# Reshaping a minibinder against a methyltransferase

The surface covered on our target, a methyltransferase, was one face of a helix, two neighboring loops and a small piece of strand. Across it lay a helical minibinder of 71 residues.

Target sequence: MRIIGGRLKGIRFNAPESLPVRPTTDMAKEALFNILYNTYDFENCNVLDLFCGTGNISIEFASRGIKQVTAVDKHSGCVYWVKSIIEKHKLQEIEVQKADVFKFLEQPQQAYQIIFADPPYNIPGIPLIPGLVMKNNLLTDNGLLIVEHPSLLKLNDQPGYTETRRYGNSSFSFFEKTH

Starting binder: GKLTEAEKKYYSEKINSLYDKFDELAKQGDISALKELEKEMMEVILQYFNNQEWYDYTKRLFDKTIKKLEQ

Computed backbone of the complex, before any changes:
């Protein structure tokens, strides 16, 4: 994975090939971060990165000066890989946790300005994520949930839905706090 | 050379279980079992993952954990 912007711009992290990750294209990641960086003051944002994998999105946020990232994945290999990157590059903005995401979303915790979720495409629970985020009050008033999902899966009937942006076979759907 | 998809899945599950075992043994304070796990995990990383950065980090993780428990 390649860091596109911020203090780690141009650094490439070569995660072990056996770790269970789906690559996000550089184009899709750049487009996402252009939206987010122009919308939020990263130095004042707490981010939740669900299904963080090898840390592609979390590390990009940290590189761009995010206040804090909470990164969650159930795969211990991914968690320890992200910890190795945090240690090497002193990325104190990132706290990575081993947890089942659906269980993690039910726990009492802070609200976030940005929640990003990149679930494995083969799980049936992808459509449940917006409802769980809204039910558990995990977004601040101006907060944004972004779910990366297969383009054929439609999420426009889920709570807080605002829009979808398609990048080939993958799409980002956007959700705002319901009142 | 390259791992097959079946081998990738197998070693993904294997490394996940080895790090889970590390967490459990570290919590128990079982230094002898941690040393045995280190031998197995370092061999798996070297032979099947071929990633020097991950190898070095994992070795430091074991060394630091064991040193802390010996105090």
């Amino acid at each position: 994975m390649r860091i596109i912007g911020g203090r780690l711009k141009g650094i490439r992290f070569n995660a072990p090939e056996s770790l269970p990750v789906r690559p996000t294209t550089d184009m899709a990641k750049e487009a996402l971060f252009n939206i987010l960086y122009n919308t939020y003051d990263f130095e004042n944002c707490n981010v939740l990165d669900l299904f963080c994998g090898t840390g592609n999105i979390s590390i990009e946020f940290a590189s761009r000066g995010i206040k804090q990232v909470t990164a969650v994945d159930k795969h211990s290999g991914c968690v320890y890989w992200v910890k190795s990157i945090i240690e090497k590059h002193k990325l104190q903005e990132i706290e990575v946790q081993k947890a089942d995401v659906f269980k993690f979303l039910e726990q009492p915790q802070q609200a976030y300005q940005i929640i990003f979720a990149d679930p494995p495409y083969n799980i049936p629970g992808i459509p449940l994520i917006p409802g769980l985020v809204m039910k558990n009050n995990l977004l601040t008033d101006n907060g944004l949930l972004i779910v990366e999902h297969p383009s054929l899966l439609k999420l426009n009937d889920q709570p807080g839905y605002t829009e979808t942006r398609r990048y080939g076979n993958s799409s980002f759907s956007f959700f705002e706090k319901t009142h | 050379g390259k791992l097959t998809e079946a081998e990738k899945k197998y070693y993904s599950e294997k490394i996940n279980s080895l790090y889970d075992k590390f967490d459990e043994l570290a919590k128990q304070g079982d230094i002898s079992a941690l040393k045995e796990l280190e031998k197995e995990m370092m061999e798996v990383i070297l032979q099947y993952f071929n990633n020097q950065e991950w190898y070095d980090y994992t070795k430091r993780l074991f060394d630091k954990t064991i040193k802390k428990l010996e105090q």

At the outset, the binder's first and third helices flanked the target helix around Tyr80 and Trp81, and the binder also reached the target loop running from Asn14 to Pro20. All the structures and binding effects here were computed, not measured, and may be mistaken. Each variant was built on the best design so far, the working design, and compared with it.

## 1. Y19V, D23I and F49Y

We began with three changes. In the binder's first helix, Tyr19 lay against target Ser76, Gly77 and Tyr80, and Asp23 hydrogen-bonded to that same Tyr80. The binder's loop residue Phe49 rested on target Pro16 and Ser18.

Predicted affinity decreased. Val19 kept Ser76 and Tyr80, but Ile23 found no lasting partner and Tyr49 only grazed the target loop. Binder Phe22 and Leu61 also let go of target Tyr80. A looser hold on that ring may have mattered, though no single change could be blamed.

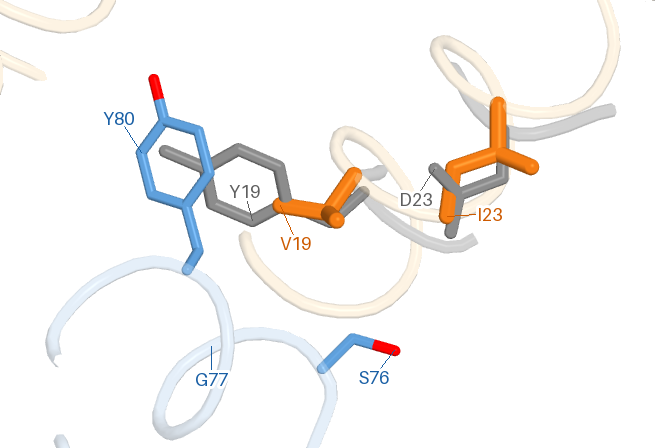
Y19V and D23I beside target Ser76, Gly77 and Tyr80, with old side chains in gray, new ones in orange and target residues in blue. Dashes in these pictures mark polar contacts in a single prediction; only those that persist from model to model count as bonds in the text.

## 2. D23Y and E53R

Back in the starting design, binder Asp23 had its hydrogen bond to target Tyr80, while Glu53, in the third helix, formed a salt bridge with target Lys88.

This variant was predicted to bind far more weakly, and it could not be placed reliably on the target. Arginine would bring a positive charge up to the lysine, and tyrosine would put a bulky ring where a small acid had fitted. Either could have been responsible.

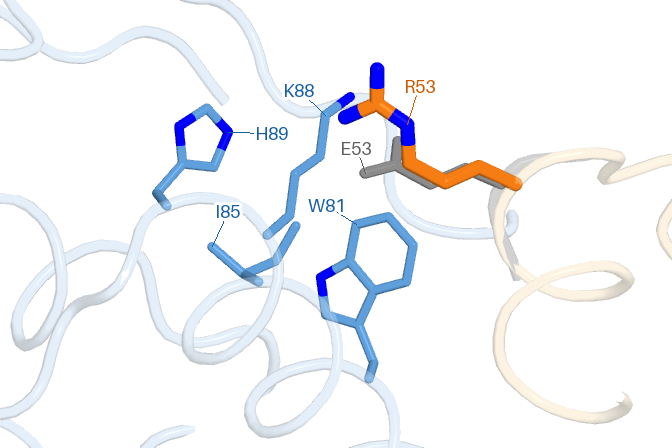
E53R, laid onto the earlier design's pose, near target Trp81, Ile85, Lys88 and His89.

## 3. Y48D

Tyr48 sat in the loop before the binder's third helix and had no persistent contact with the target.

With aspartate there, predicted affinity increased. Asp48 hydrogen-bonded to target Ser18, so a short hydrogen-bond acceptor apparently suited this exposed loop better than a large ring. Y48D entered the working design.

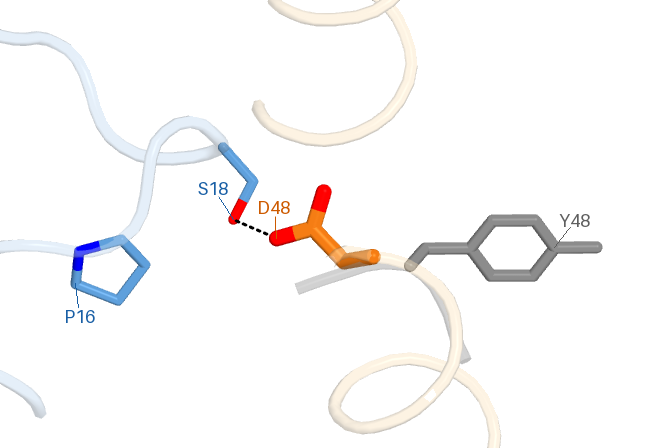
Y48D near target Pro16 and Ser18.

## 4. N16D and Y19F

Both changes fell in the binder's first helix. Asn16 touched target His75 and hydrogen-bonded to the backbone of Ser76, while Tyr19 covered target Ser76, Gly77 and Tyr80.

Predicted affinity was much higher, and both changes were carried forward. Asp16 kept the backbone bond and added bonds to target His75 and the Gly77 backbone, while Phe19 stayed on Ser76 and Tyr80. Binder Ser12 lost its bonds to His75, and Asp48 its bond to Ser18.

Carboxylates often sit well against the free backbone amides at the start of a helix, which may explain the gain. Removing the tyrosine hydroxyl could also have helped, and the two effects were not separated.

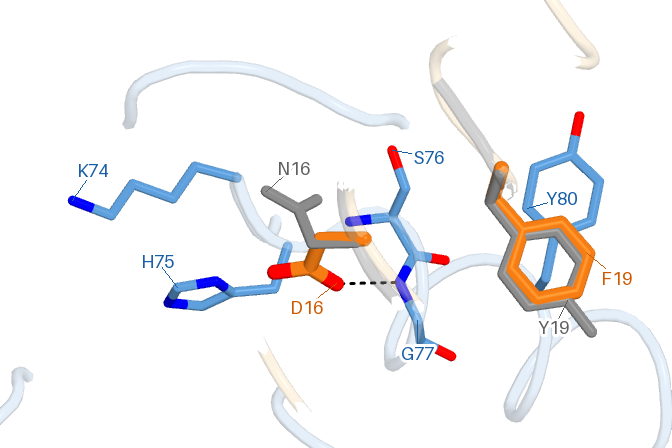
N16D and Y19F beside target Lys74, His75, Ser76, Gly77 and Tyr80.

## 5. F19Q, F49M and E53V

In the new working design, Phe19 sat on target Ser76 and Tyr80, Phe49 on target Pro16 and Ser18, and Glu53 against target Lys88.

Predicted affinity fell steeply, and no dependable binding arrangement emerged. Two aromatic rings and a salt bridge had been removed together, a plausible cause, but their shares could not be told apart.

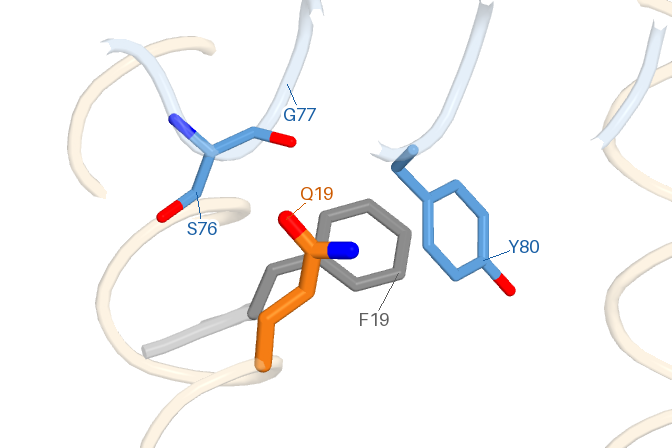
F19Q with target Ser76, Gly77 and Tyr80.

## 6. F22L and N51H

Phe22, in the binder's first helix, leaned on target Tyr80. Asn51, at the start of the third helix, hydrogen-bonded to the backbone of target Asn14.

The pair was predicted to bind more weakly. His51 preserved the backbone bond and also met target Pro16 and Trp81, whereas Leu22 scarcely reached Tyr80. The lost ring contact seemed the likelier cost, although the histidine was not tested separately.

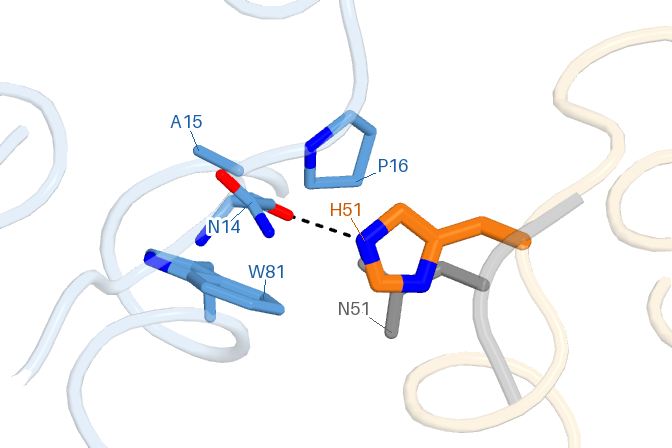
N51H near target Asn14, Ala15, Pro16 and Trp81.

## 7. G1P, K8M and R60Q

Gly1, at the binder's tip, brushed target Glu17. Lys8, in the first helix, lay along target Glu17 and Ser18, and Arg60, in the third, made a salt bridge with target Glu87.

For this variant, predicted affinity was lower. Pro1 held no steady contact, and Met8 and Gln60 only skimmed the old partners. Two positive charges had disappeared from beside target glutamates, so weaker electrostatic attraction was a reasonable explanation.

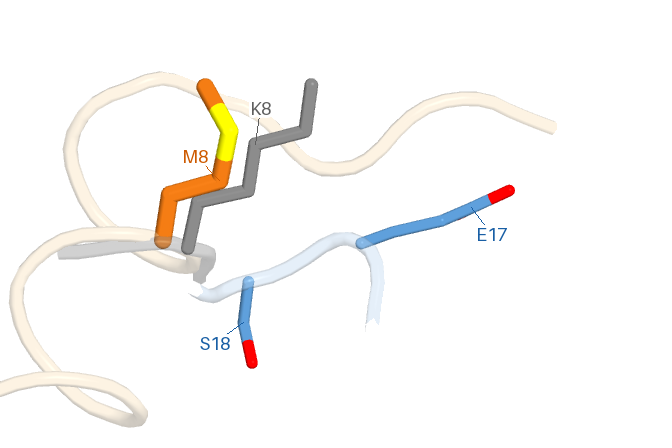
K8M beside target Glu17 and Ser18.

## 8. D16Q and Y57L

Binder Asp16 hydrogen-bonded to target His75 and the backbone of Ser76 and Gly77. Tyr57, in the binder's third helix, stretched across target Lys83, Ser84 and Glu87.

A large decrease in predicted affinity followed. Gln16 bonded to the target's Lys74 backbone and, through its own backbone, to Ser76. Leu57 shifted toward target Trp81, Ile85 and Lys88, keeping only Ser84 from before. These new contacts apparently could not replace the acid at the helix start, the broad ring, or both.

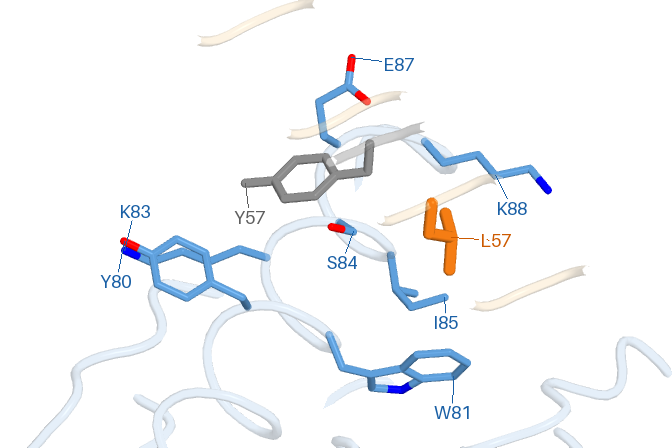
Y57L against the target helix, including Trp81, Lys83, Ser84, Ile85, Glu87 and Lys88.

## 9. L3F, D20Y and Y57K

Leu3, in the binder's opening loop, touched target Glu17 and bonded to it through the backbone. Asp20, in the first helix, hydrogen-bonded to target Ser76 and paired with Lys98. Binder Tyr57 again covered target Lys83, Ser84 and Glu87.

The variant was predicted to bind much more weakly, with its position on the target left uncertain. Losing a salt bridge and placing a lysine near target Lys83 and Lys88 might both have contributed.

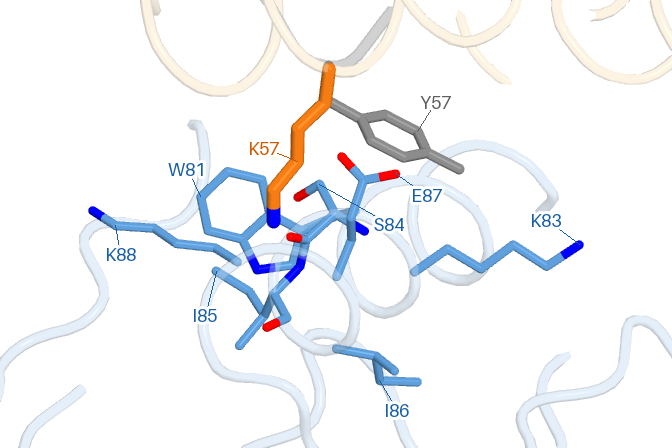
Y57K, laid onto the earlier design's pose, near target Lys83, Ser84, Glu87 and Lys88.

## 10. W54F

Trp54, in the binder's third helix, nestled between the target's loop and helix, touching Pro16, Leu19, Gly77 and Trp81.

Predicted affinity was essentially unchanged. Phe54 kept target Pro16 and Trp81 and exchanged the other contacts for Tyr80, suggesting that the smaller ring served about as well. The working design retained tryptophan.

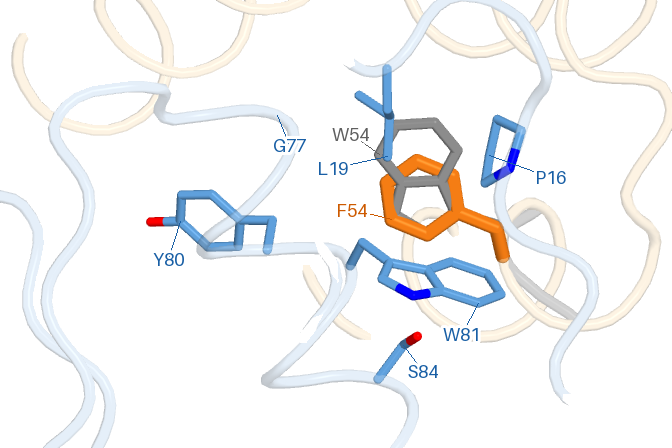
W54F among target Pro16, Leu19, Gly77, Tyr80 and Trp81.

## 11. F19L

Here the only change was at binder Phe19, whose ring rested on target Ser76 and Tyr80.

Predicted affinity dropped sharply. Leu19 touched the same two residues, but binder Asp16 lost target His75, and binder Phe22 lost Tyr80. A flat ring probably fitted this shallow surface, and positioned its neighbors, in a way that a branched side chain could not.

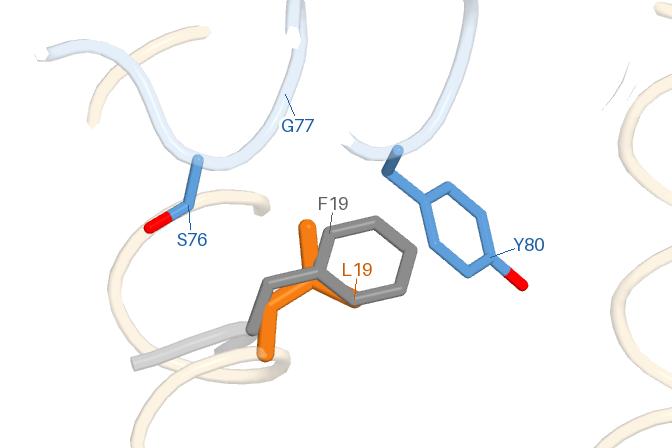
F19L beside target Ser76, Gly77 and Tyr80.

## 12. D20Y

This change returned by itself. Binder Asp20 linked two parts of the target, with a hydrogen bond to Ser76 and a salt bridge to the strand residue Lys98.

The design was predicted to bind more weakly. Tyr20 made only glancing contact with either partner, which suggested that the site favored a compact negative charge. The loss was smaller than in variant 9, so the other changes there had probably added to it.

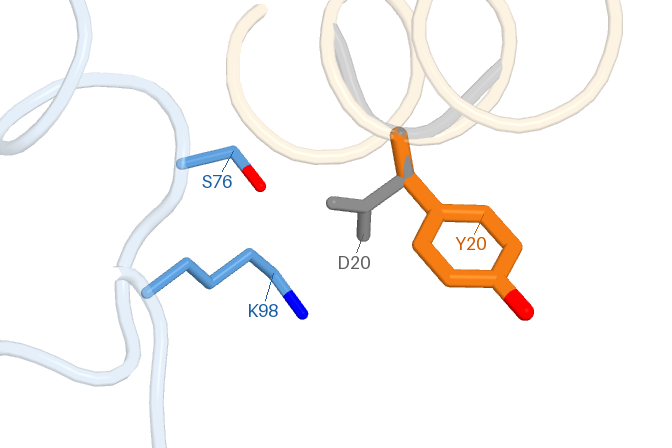
D20Y near target Ser76 and Lys98.

## 13. F19W and W54V

Two binder rings were changed together: Phe19, on target Ser76 and Tyr80, and Trp54, on target Pro16, Leu19, Gly77 and Trp81.

Predicted affinity went down. Trp19 kept both partners, while Val54 reached only Pro16 and Trp81, and the backbone of binder Lys2 gained a bond to target Glu17. Valine may have underfilled a site that accepted either tryptophan or phenylalanine, though the larger ring at 19 could also have been a burden.

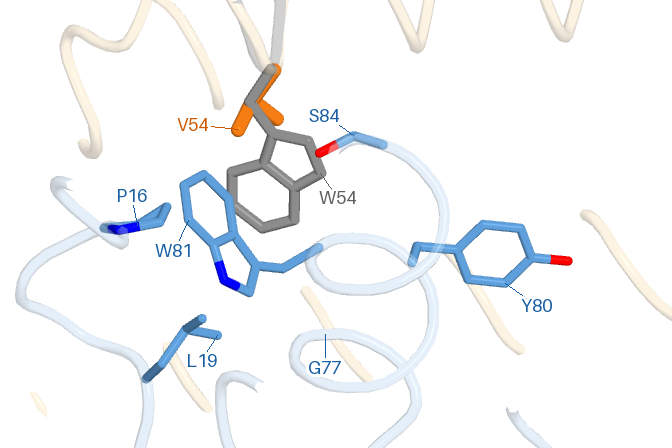
W54V among target Pro16, Leu19, Gly77, Tyr80 and Trp81.

## 14. Y10A

Tyr10 belonged to the binder's first helix and had no regular partner on the target.

Predicted affinity stayed about level. Ala10 also stood clear of the target, which probably explained the indifference, although binder Leu3 stopped resting on target Glu17. The change was not kept.

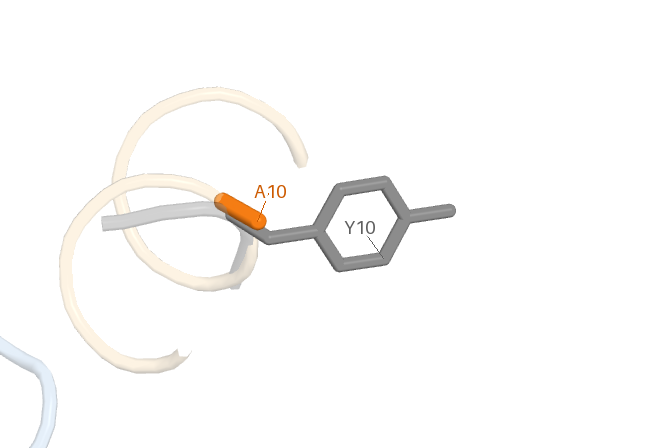
Y10A, with no target residue close enough to be drawn.

## 15. Y11V, E53N and Y57L

Tyr11, in the binder's first helix, lightly touched target Ser18. In the third helix, Glu53 paired with target Lys88, and Tyr57 spanned target Lys83, Ser84 and Glu87.

The resulting predicted affinity was far lower. Val11 settled on Ser18, but binder Lys8 left the target loop and Asn53 hardly met Lys88. Leu57 again moved toward target Trp81 and away from Lys83 and Glu87. Weakened anchoring of the third helix seemed a likely cause.

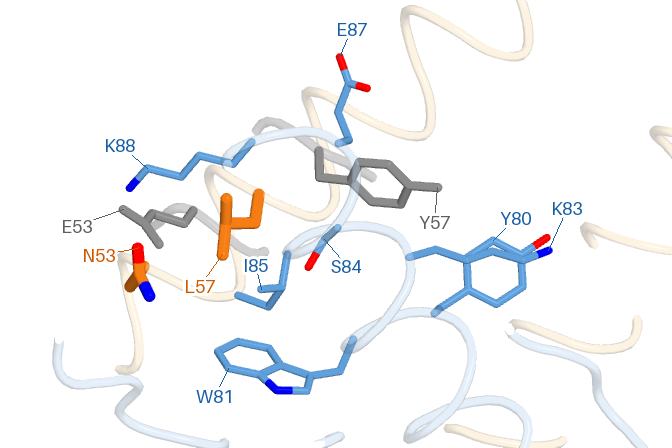
Y57L and E53N along the target helix, including Trp81, Lys83, Ser84, Glu87 and Lys88.

## 16. M41L, F49P and W54F

Met41, in the binder's second helix, made no sustained target contact. Binder Phe49 lay on target Pro16 and Ser18, and Trp54 on target Pro16, Leu19, Gly77 and Trp81.

This variant was predicted to bind more tightly, and all three changes were kept. Leu41 remained off the interface, Pro49 met target Glu17, and Phe54 touched target Pro16, Tyr80 and Trp81. Binder Ser12 formed hydrogen bonds to target Ser18 and His75, while Asp16 gave up its bonds to His75 and Gly77.

Since W54F alone had been neutral, the gain probably involved the other changes or the combination. Proline may have stiffened the binder's loop, but that was not isolated.

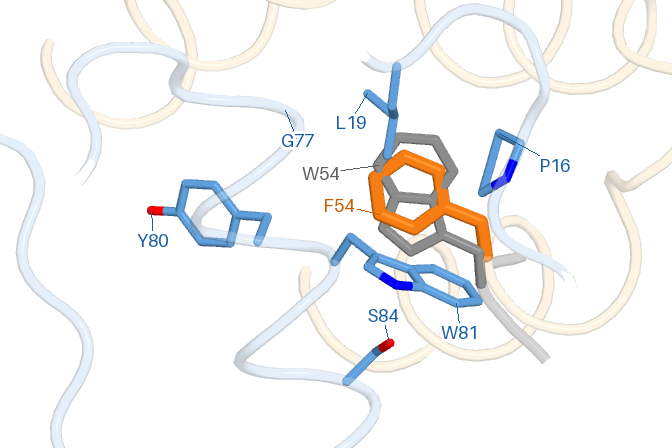
W54F among target Pro16, Leu19, Gly77, Tyr80 and Trp81.

## What the target favored

Variant 16 was the best design overall, carrying N16D, Y19F, M41L, Y48D, F49P and W54F. Its interface was modelled with confidence, and its predicted affinity was far higher than at the start.

Final binder: GKLTEAEKKYYSEKIDSLFDKFDELAKQGDISALKELEKELMEVILQDPNNQEFYDYTKRLFDKTIKKLEQ

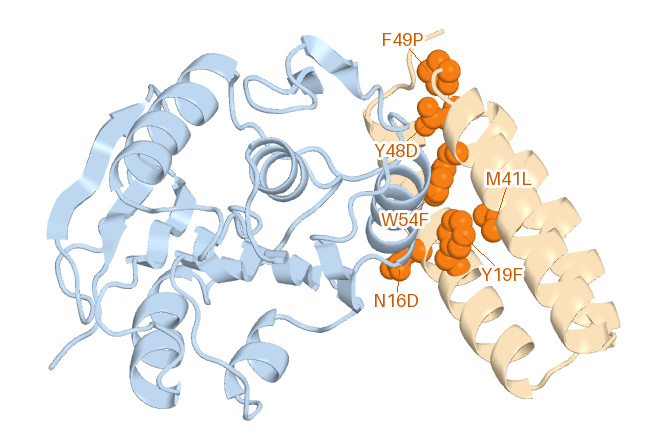
The final complex, with the target in pale blue, the binder in pale orange and the changed side chains as orange spheres.

The predictions favored an aromatic center over target Tyr80 and Trp81, with phenylalanine at binder position 19 and phenylalanine or tryptophan at 54. Binder Phe22 and Tyr57 also appeared worth keeping, though they were only changed in combination.

Around that center, they favored short acids on the binder: Asp16 at the start of the target helix, Asp20 between target Ser76 and Lys98, and Asp48 beside target Ser18. Evidence from combined changes also supported binder Asp23 against target Tyr80, Glu53 against Lys88, Arg60 against Glu87 and Lys8 near Glu17. The binder loop accepted proline at 49, and position 10 needed no ring.

The changes to avoid, by these predictions, were those that swapped the central rings for aliphatic or flexible polar side chains, or that neutralized or reversed a charge facing its partner on the target.